Q: The target is a TubC N-terminal docking domain-containing protein from Sporolactobacillus putidus, possibly just one domain of it: MENMNADEIIRSAEKEGCALSVENGYLKGSKQIPSRLMESLKANKQSIIEYLSRDSKARAAGFMVGVPGELYTLSVSRRADIFIEQINGVWTAYRSTYITGRPVNAYSKTIATGETLDYVLMKAKGYLQYIDRFRQRKRK

The starting binder is a nanobody: QVQLVESGGGLVQAGGSLRLSCAASGFISSDALWYWYRQAPGKEREWVAAIDAGTGITEYADSVKGRFTISRDNAKNTVYLQMNSLKPEDTAVYYCYVRDNGDYWGQGTQVTVSA

Predicted complex (target, then binder):
Amino acid sequence: MENMNADEIIRSAEKEGCALSVENGYLKGSKQIPSRLMESLKANKQSIIEYLSRDSKARAAGFMVGVPGELYTLSVSRRADIFIEQINGVWTAYRSTYITGRPVNAYSKTIATGETLDYVLMKAKGYLQYIDRFRQRKRK
Amino acid sequence: QVQLVESGGGLVQAGGSLRLSCAASGFISSDALWYWYRQAPGKEREWVAAIDAGTGITEYADSVKGRFTISRDNAKNTVYLQMNSLKPEDTAVYYCYVRDNGDYWGQGTQVTVSA
Repeated sequence: MENMNADEIIRSAEKEGCALSVENGYLKGSKQIPSRLMESLKANKQSIIEYLSRDSKARAAGFMVGVPGELYTLSVSRRADIFIEQINGVWTAYRSTYITGRPVNAYSKTIATGETLDYVLMKAKGYLQYIDRFRQRKRK
Repeated sequence: QVQLVESGGGLVQAGGSLRLSCAASGFISSDALWYWYRQAPGKEREWVAAIDAGTGITEYADSVKGRFTISRDNAKNTVYLQMNSLKPEDTAVYYCYVRDNGDYWGQGTQVTVSA
């Protein structure tokens, strides 16, 4: 019962010169998909599509790609960032803050956890709108 | 546009030392902020150290103060983390991060400290 995960399948295809992508909901290769990978691709099609869609979803929500498919980031100030990644298989958005010149100097605060990247991106976007509302009030 | 590559990780016994390097493969401004983060399995990323390239000011998380030293080679676009008196609790993937007109992350280097 050994199953390759989506990342392993994608990397295995790339080693043979086949770049995988998603177009209109369909999984595509830049050339013919290696026959030895076809069973793994079929068994994992939905997870591969989800994996390959992560970067564009994060960018559409206003996040930068820190590590493709794995980590999405946004600076909220010079000393604070929002990170989005999976922790123990659970999508987690959290704020990481540090305070320079102080003995107690680093902490994080979870914004949201969820089963899907879509859910966590939605919650992080709401958090950003909340922060932006305070910034607009202060500038008036 | 900028790629960061960490190196120097490995397996070491408690009390030992390692030196991590992070090299950038593109333009980084002379006043960029360079960071080391670490992440143990199942935990959020933990800030470890920072250096302000413009001022040379360094900062450390309390858990590593006195044991770790961040430094920068101005000529080589490279930042180091000297890790002394290592403890099993320091076991993690160590990531280089640069904040300079964008967020740039390395892929990480594994540090494993055995009892």

What is the site like?

A: It is mostly strands, bearing the target's hydrophobic Met64, Phe83 and Tyr98 and acidic Asp81 and Glu85, with Arg78 and Arg79 in a loop. Numbering runs sequentially along each chain, not by an antibody scheme. All structures and binding effects here are predictions, so experiments might disagree. The starting nanobody has no reliable placement on the target. It is our first reference, the best design so far, on which each round builds.

Q: Does binding survive the nanobody replacements E59H and R99Y intact?

A: No, it is predicted to weaken. An acid leaves the CDR2 loop and a base leaves CDR3, but neither design docks convincingly, so contacts can't explain the loss.

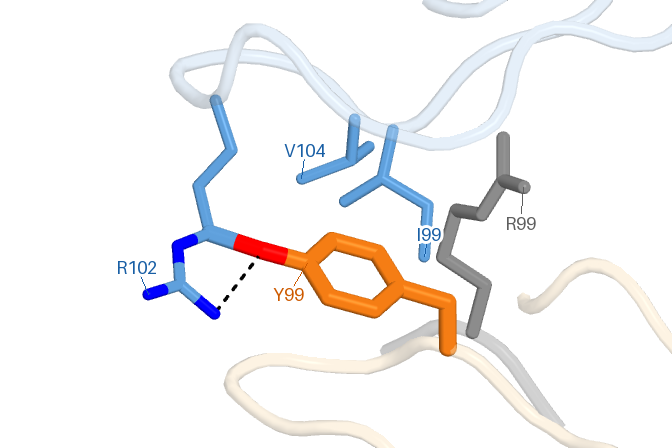
R99Y, with the old binder laid onto the new pose, the old side chain gray, the new one orange, and target Ile99, Arg102 and Val104 blue. These views use one predicted model apiece and draw its polar contacts as dashes; the discussion ignores those that don't recur across predictions.

Q: Can you tell me whether L33Y improves or worsens binding?

A: It worsens predicted binding. A CDR1 leucine becomes a larger aromatic residue, and the binder's placement stays too uncertain to suggest a cause.

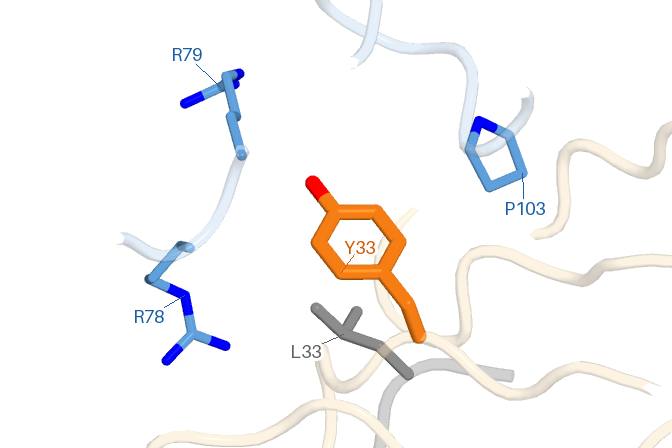
L33Y with target Arg78, Arg79 and Pro103.

Q: Does the variant with Y35W and E59S bind less well than the reference?

A: Yes, less well, as modelled. The ring in CDR1 grows and the CDR2 acid becomes small and neutral, again without a trustworthy interface to interpret.

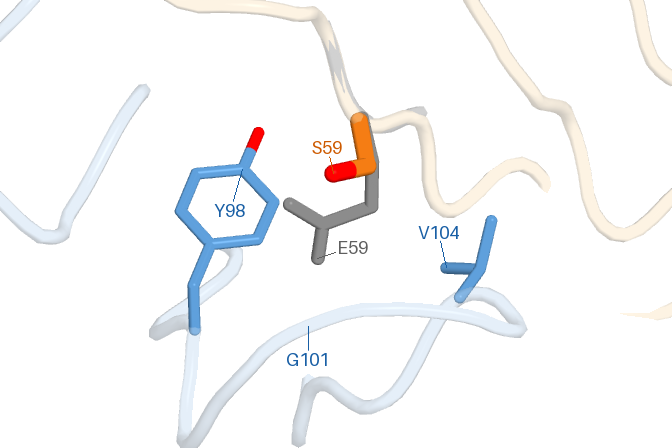
E59S with target Tyr98, Gly101 and Val104, the old binder laid onto the new pose.

Q: Does Y35A improve binding, or is it a liability?

A: It's a predicted liability. Removing that CDR1 ring leaves the docking unresolved too, and the starting design remains the reference.

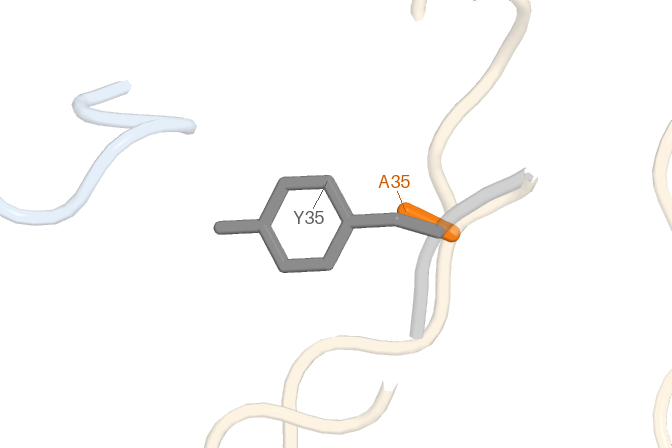
Y35A, the old binder laid onto the new pose, with no target residue close enough to draw.

Q: Does binding survive D103P intact?

A: Yes, and it is predicted to improve greatly. With Asp103 in CDR3 the binder had no clear placement; now it settles, with Pro103 against the target's Met64, Gly66 and Thr73. A nonpolar ring plausibly suits this uncharged patch better than a carboxylate, which is costly to strip of water. Proline may also steady the loop. This variant becomes the reference.

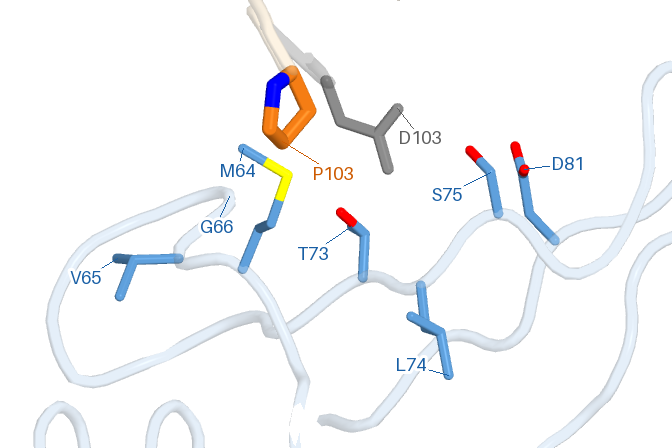
D103P with target residues including Met64, Gly66 and Thr73.

Q: Do I28T and W34Y together improve or worsen binding?

A: Neither; the pair looks neutral in the prediction. These CDR1 positions make no lasting target contact before or after, which may be why smaller, more polar residues are tolerated. Neither replacement is kept.

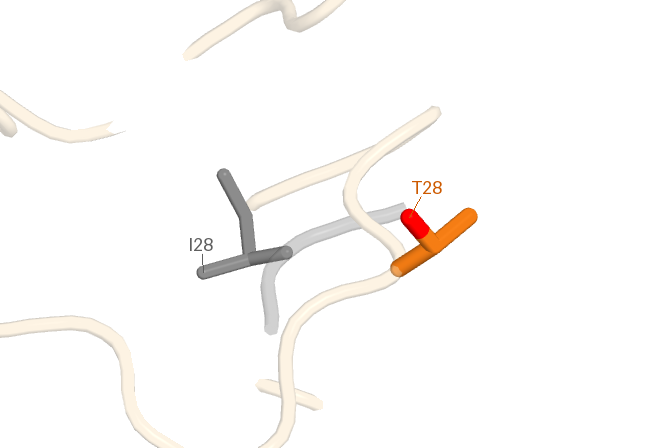
I28T, with no target residue close enough to draw.

Q: Does the variant with I28T and A53S bind less well than the reference?

A: No, it is expected to bind about as well. Position 28 and CDR2 position 53 each gain a hydroxyl, but neither engages the target steadily in either design. The reference stands.

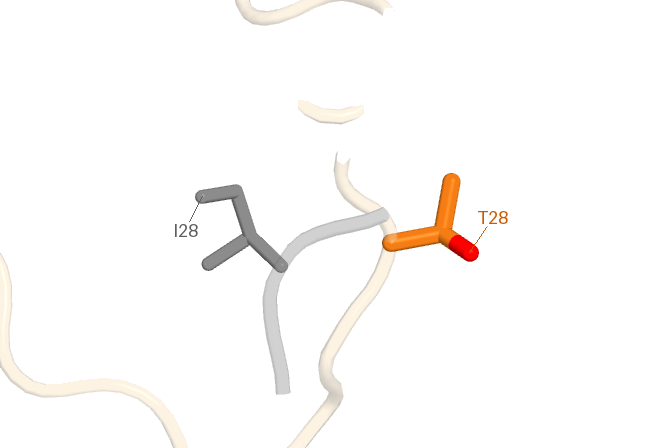
I28T, with no target residue within drawing range.

Q: Does combining Y35H with E59I improve binding, or is it a liability?

A: It's a serious predicted liability. The binder's Tyr35 lay against the target's Tyr98 and hydrogen-bonded to it, while its Glu59 only grazed target Thr100. The variant no longer docks reliably. Histidine may be too short to stand in for tyrosine, but losing the acid could matter too.

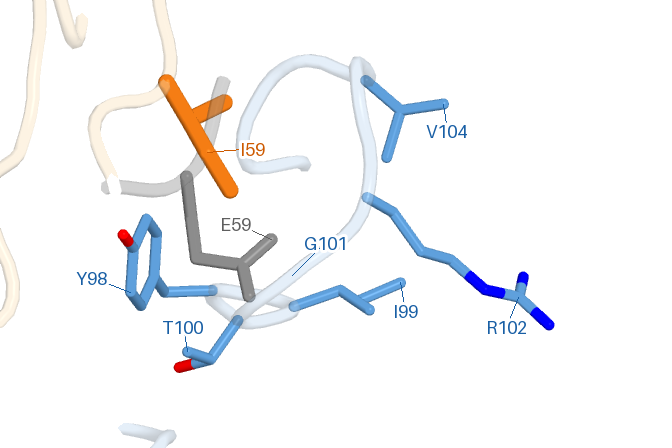
E59I with target residues including Tyr98, Thr100 and Arg102.

Q: Does binding survive D52E and R99H intact?

A: No, predicted binding weakens sharply, and the placement becomes uncertain. Asp52 in CDR2 formed a salt bridge with the target's Arg78. The binder's Arg99 formed one with target Asp81 and hydrogen-bonded to target Ser75 and the backbone of Ser77 and Arg78. Glutamate keeps the charge but changes the reach, while the shorter, mostly neutral histidine probably can't reproduce arginine's network. Either replacement could be responsible.

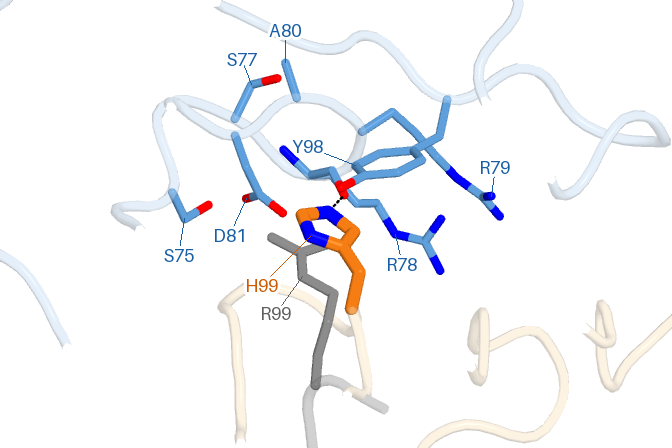
R99H with target residues including Ser75, Ser77, Arg78 and Asp81.

Q: Can you tell me whether A53S alone improves or worsens binding?

A: It worsens computed binding greatly. The binder's Ala53 had no stable target contact, yet with serine no dependable pose emerges. The contacts don't explain this, and the same replacement looked neutral alongside I28T, so it is a shaky basis for a rule.

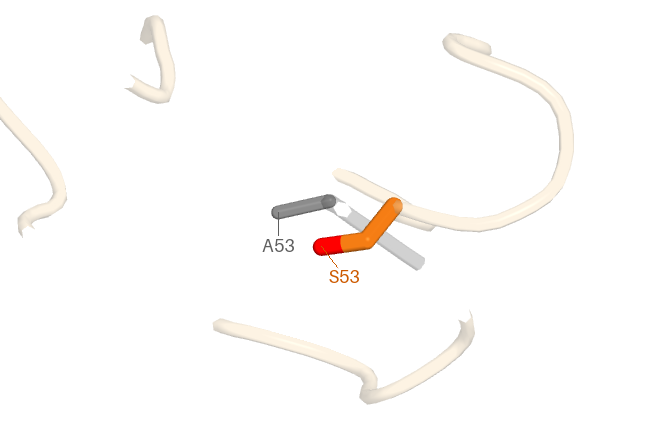
A53S, with no target residue near enough to show.

Q: Does the variant with E59D and P103A bind less well than the reference?

A: Yes, less well in the prediction, though it still docks. The binder's Asp59 rests against target Tyr98, where Glu59 had brushed Thr100, and its Arg99 gains contact with target Arg78. Its Ala103 keeps the target's Met64 and Thr73 but loses Gly66. Proline's extra surface or stiffness may be missed, although this round doesn't separate the two replacements.

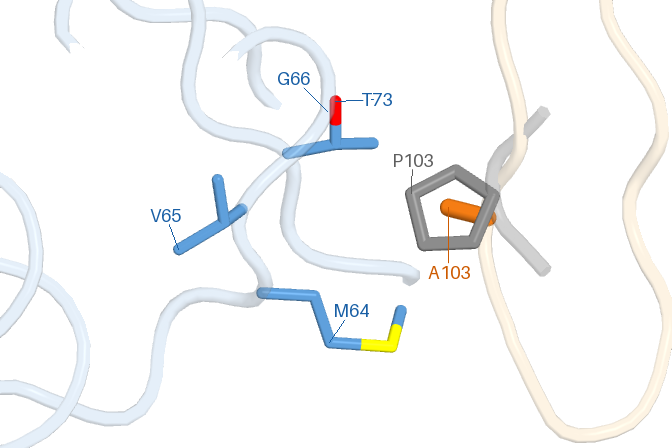
P103A with target Met64, Val65, Gly66 and Thr73.

Q: Does pairing I57T with D100G improve binding, or is it a liability?

A: It improves predicted binding. Neither position 57 in CDR2 nor 100 in CDR3 holds a target contact before or after, but the binder's Leu33 and Arg99 now both press against the target's Arg78. The effect is presumably indirect: glycine might let CDR3 adjust, or threonine might suit CDR2 better. Both replacements join D103P in the new reference.

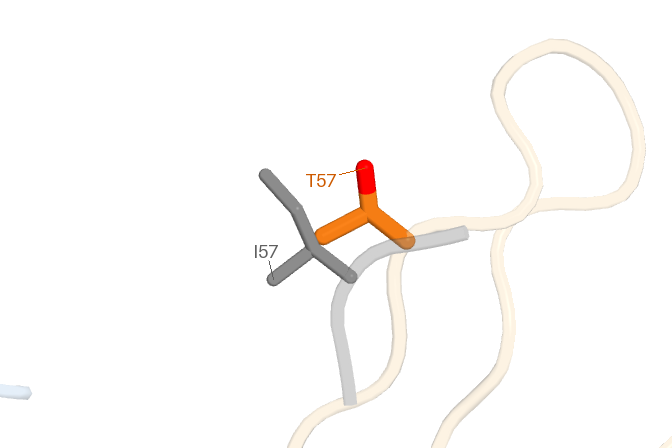
I57T, with no target residue close enough to draw.

Q: Does binding survive R99S and P103L intact?

A: No, it is predicted to weaken severely, leaving no convincing pose. Serine lacks the charge and reach that linked the binder's Arg99 to target Ser75, Ser77, Arg78 and Asp81. Leucine stays hydrophobic but gives up the compact ring that met target Met64. Both losses may contribute.

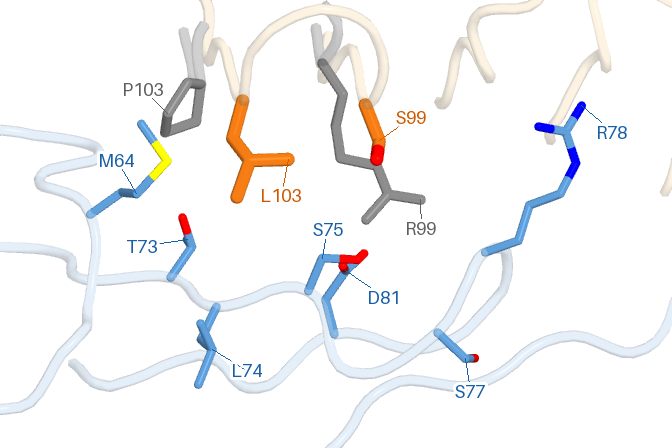
R99S and P103L with target residues including Met64, Ser75, Arg78 and Asp81.

Q: Do D52W and Y97N together improve or worsen binding?

A: They worsen modelled binding greatly, and the docking becomes unreliable. Tryptophan cannot make the salt bridge from binder Asp52 to target Arg78. Tyr97 in CDR3 hydrogen-bonded to the target's Asp81 and nestled against both that residue and Phe83, a double role for which asparagine is probably too small. The blame can't be divided here.

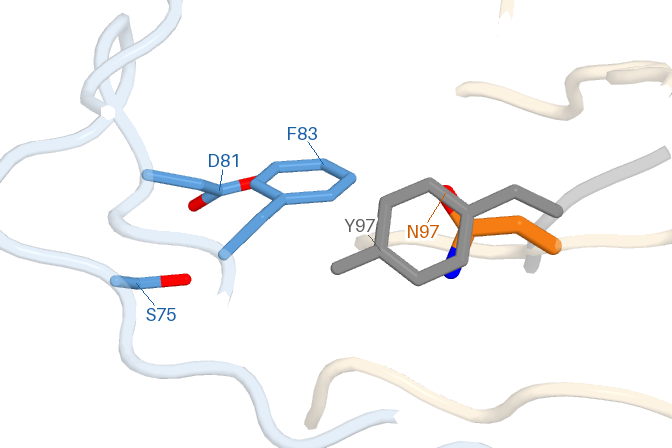
Y97N with target Ser75, Asp81 and Phe83.

Q: Does the Y97V variant bind less well than the reference?

A: Yes, far less well by prediction, with no settled placement. This round isolates the binder's Tyr97. Valine offers neither an aromatic ring for the target's Phe83 nor a hydroxyl for its Asp81, which suggests that hydrophobicity alone is not enough.

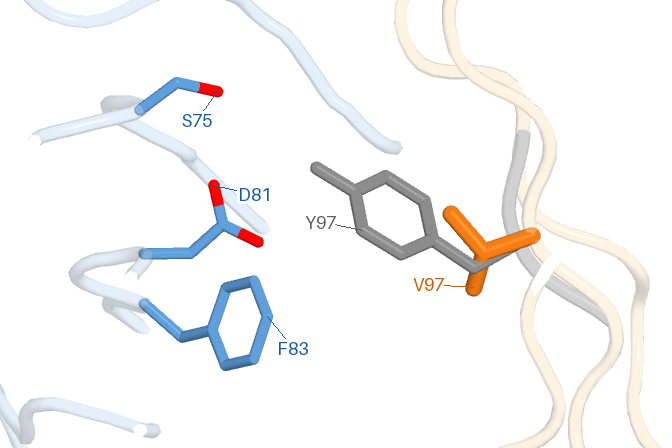
Y97V with target Ser75, Asp81 and Phe83, the variant laid onto the earlier design's pose.

Q: Does combining G102R with P103L improve binding, or is it a liability?

A: It's a large predicted liability. In CDR3, Gly102 skimmed the target's Met64 and Pro103 sat against it, whereas the variant can't be placed with confidence. Larger side chains may crowd that patch or reshape the loop, but neither replacement is tested alone.

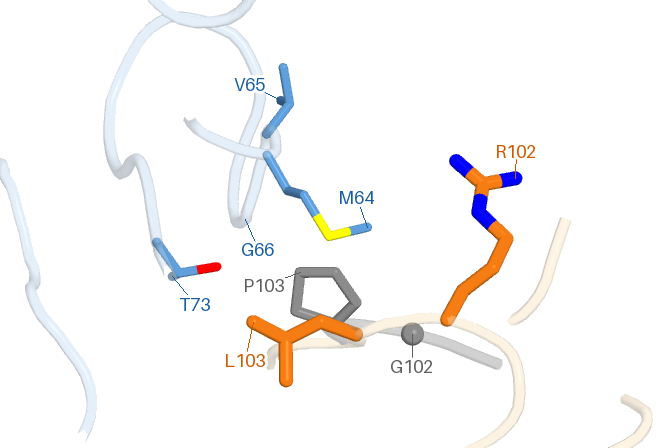
G102R and P103L with target Met64, Val65, Gly66 and Thr73, the variant laid onto the earlier design's pose.

Q: Which design comes out best overall?

A: The one carrying I57T, D100G and D103P: QVQLVESGGGLVQAGGSLRLSCAASGFISSDALWYWYRQAPGKEREWVAAIDAGTGTTEYADSVKGRFTISRDNAKNTVYLQMNSLKPEDTAVYYCYVRGNGPYWGQGTQVTVSA

It is predicted to bind far better than the start, with moderate confidence in its interface.

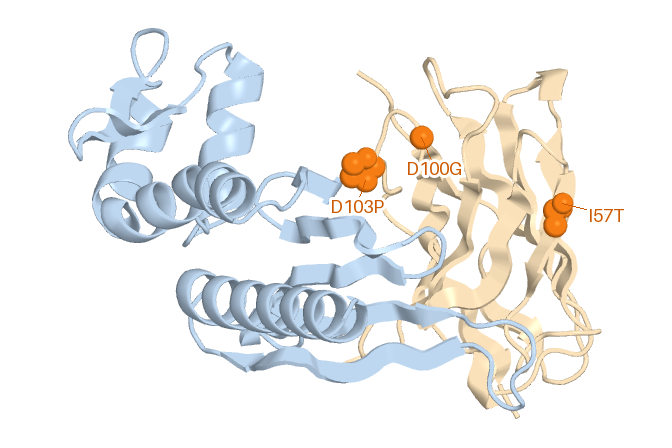
The whole final complex, target pale blue and binder pale orange, with side chains that differ from the start as orange spheres.

Q: So what does this target want from a binder?

A: The predictions favor a CDR3 with proline at 103 against the target's Met64, and tyrosine at 97 spanning its Asp81 and Phe83. Single replacements support both. They also appear to favor arginine at binder position 99 for target Asp81 and the nearby backbone, and aspartate at 52 for target Arg78, though that evidence comes from paired replacements. Around these, binder Leu33 meets target Arg78, binder Tyr35 meets target Tyr98, and binder Glu59 forms a salt bridge with target Arg79.

The nanobody's framework, never varied here, supplies much of the remaining modelled interface. Its aromatic Tyr37 and Trp105 lie against target Phe83, and its Trp47 against target Tyr98. Its Gln39 and Arg45 pair with target Glu85, its Glu44 hydrogen-bonds to target Ser108 and Thr110, and its Tyr60 and Asp62 make backbone hydrogen bonds with target Asn105.

The predictions argue against an acid at binder position 103 or a small side chain at 97 and, less firmly, against added bulk at 102 and 103 or disturbing the charge pairs at 52 and 99. Loop positions that don't touch the target deserve care too, since replacements there can move predicted binding either way.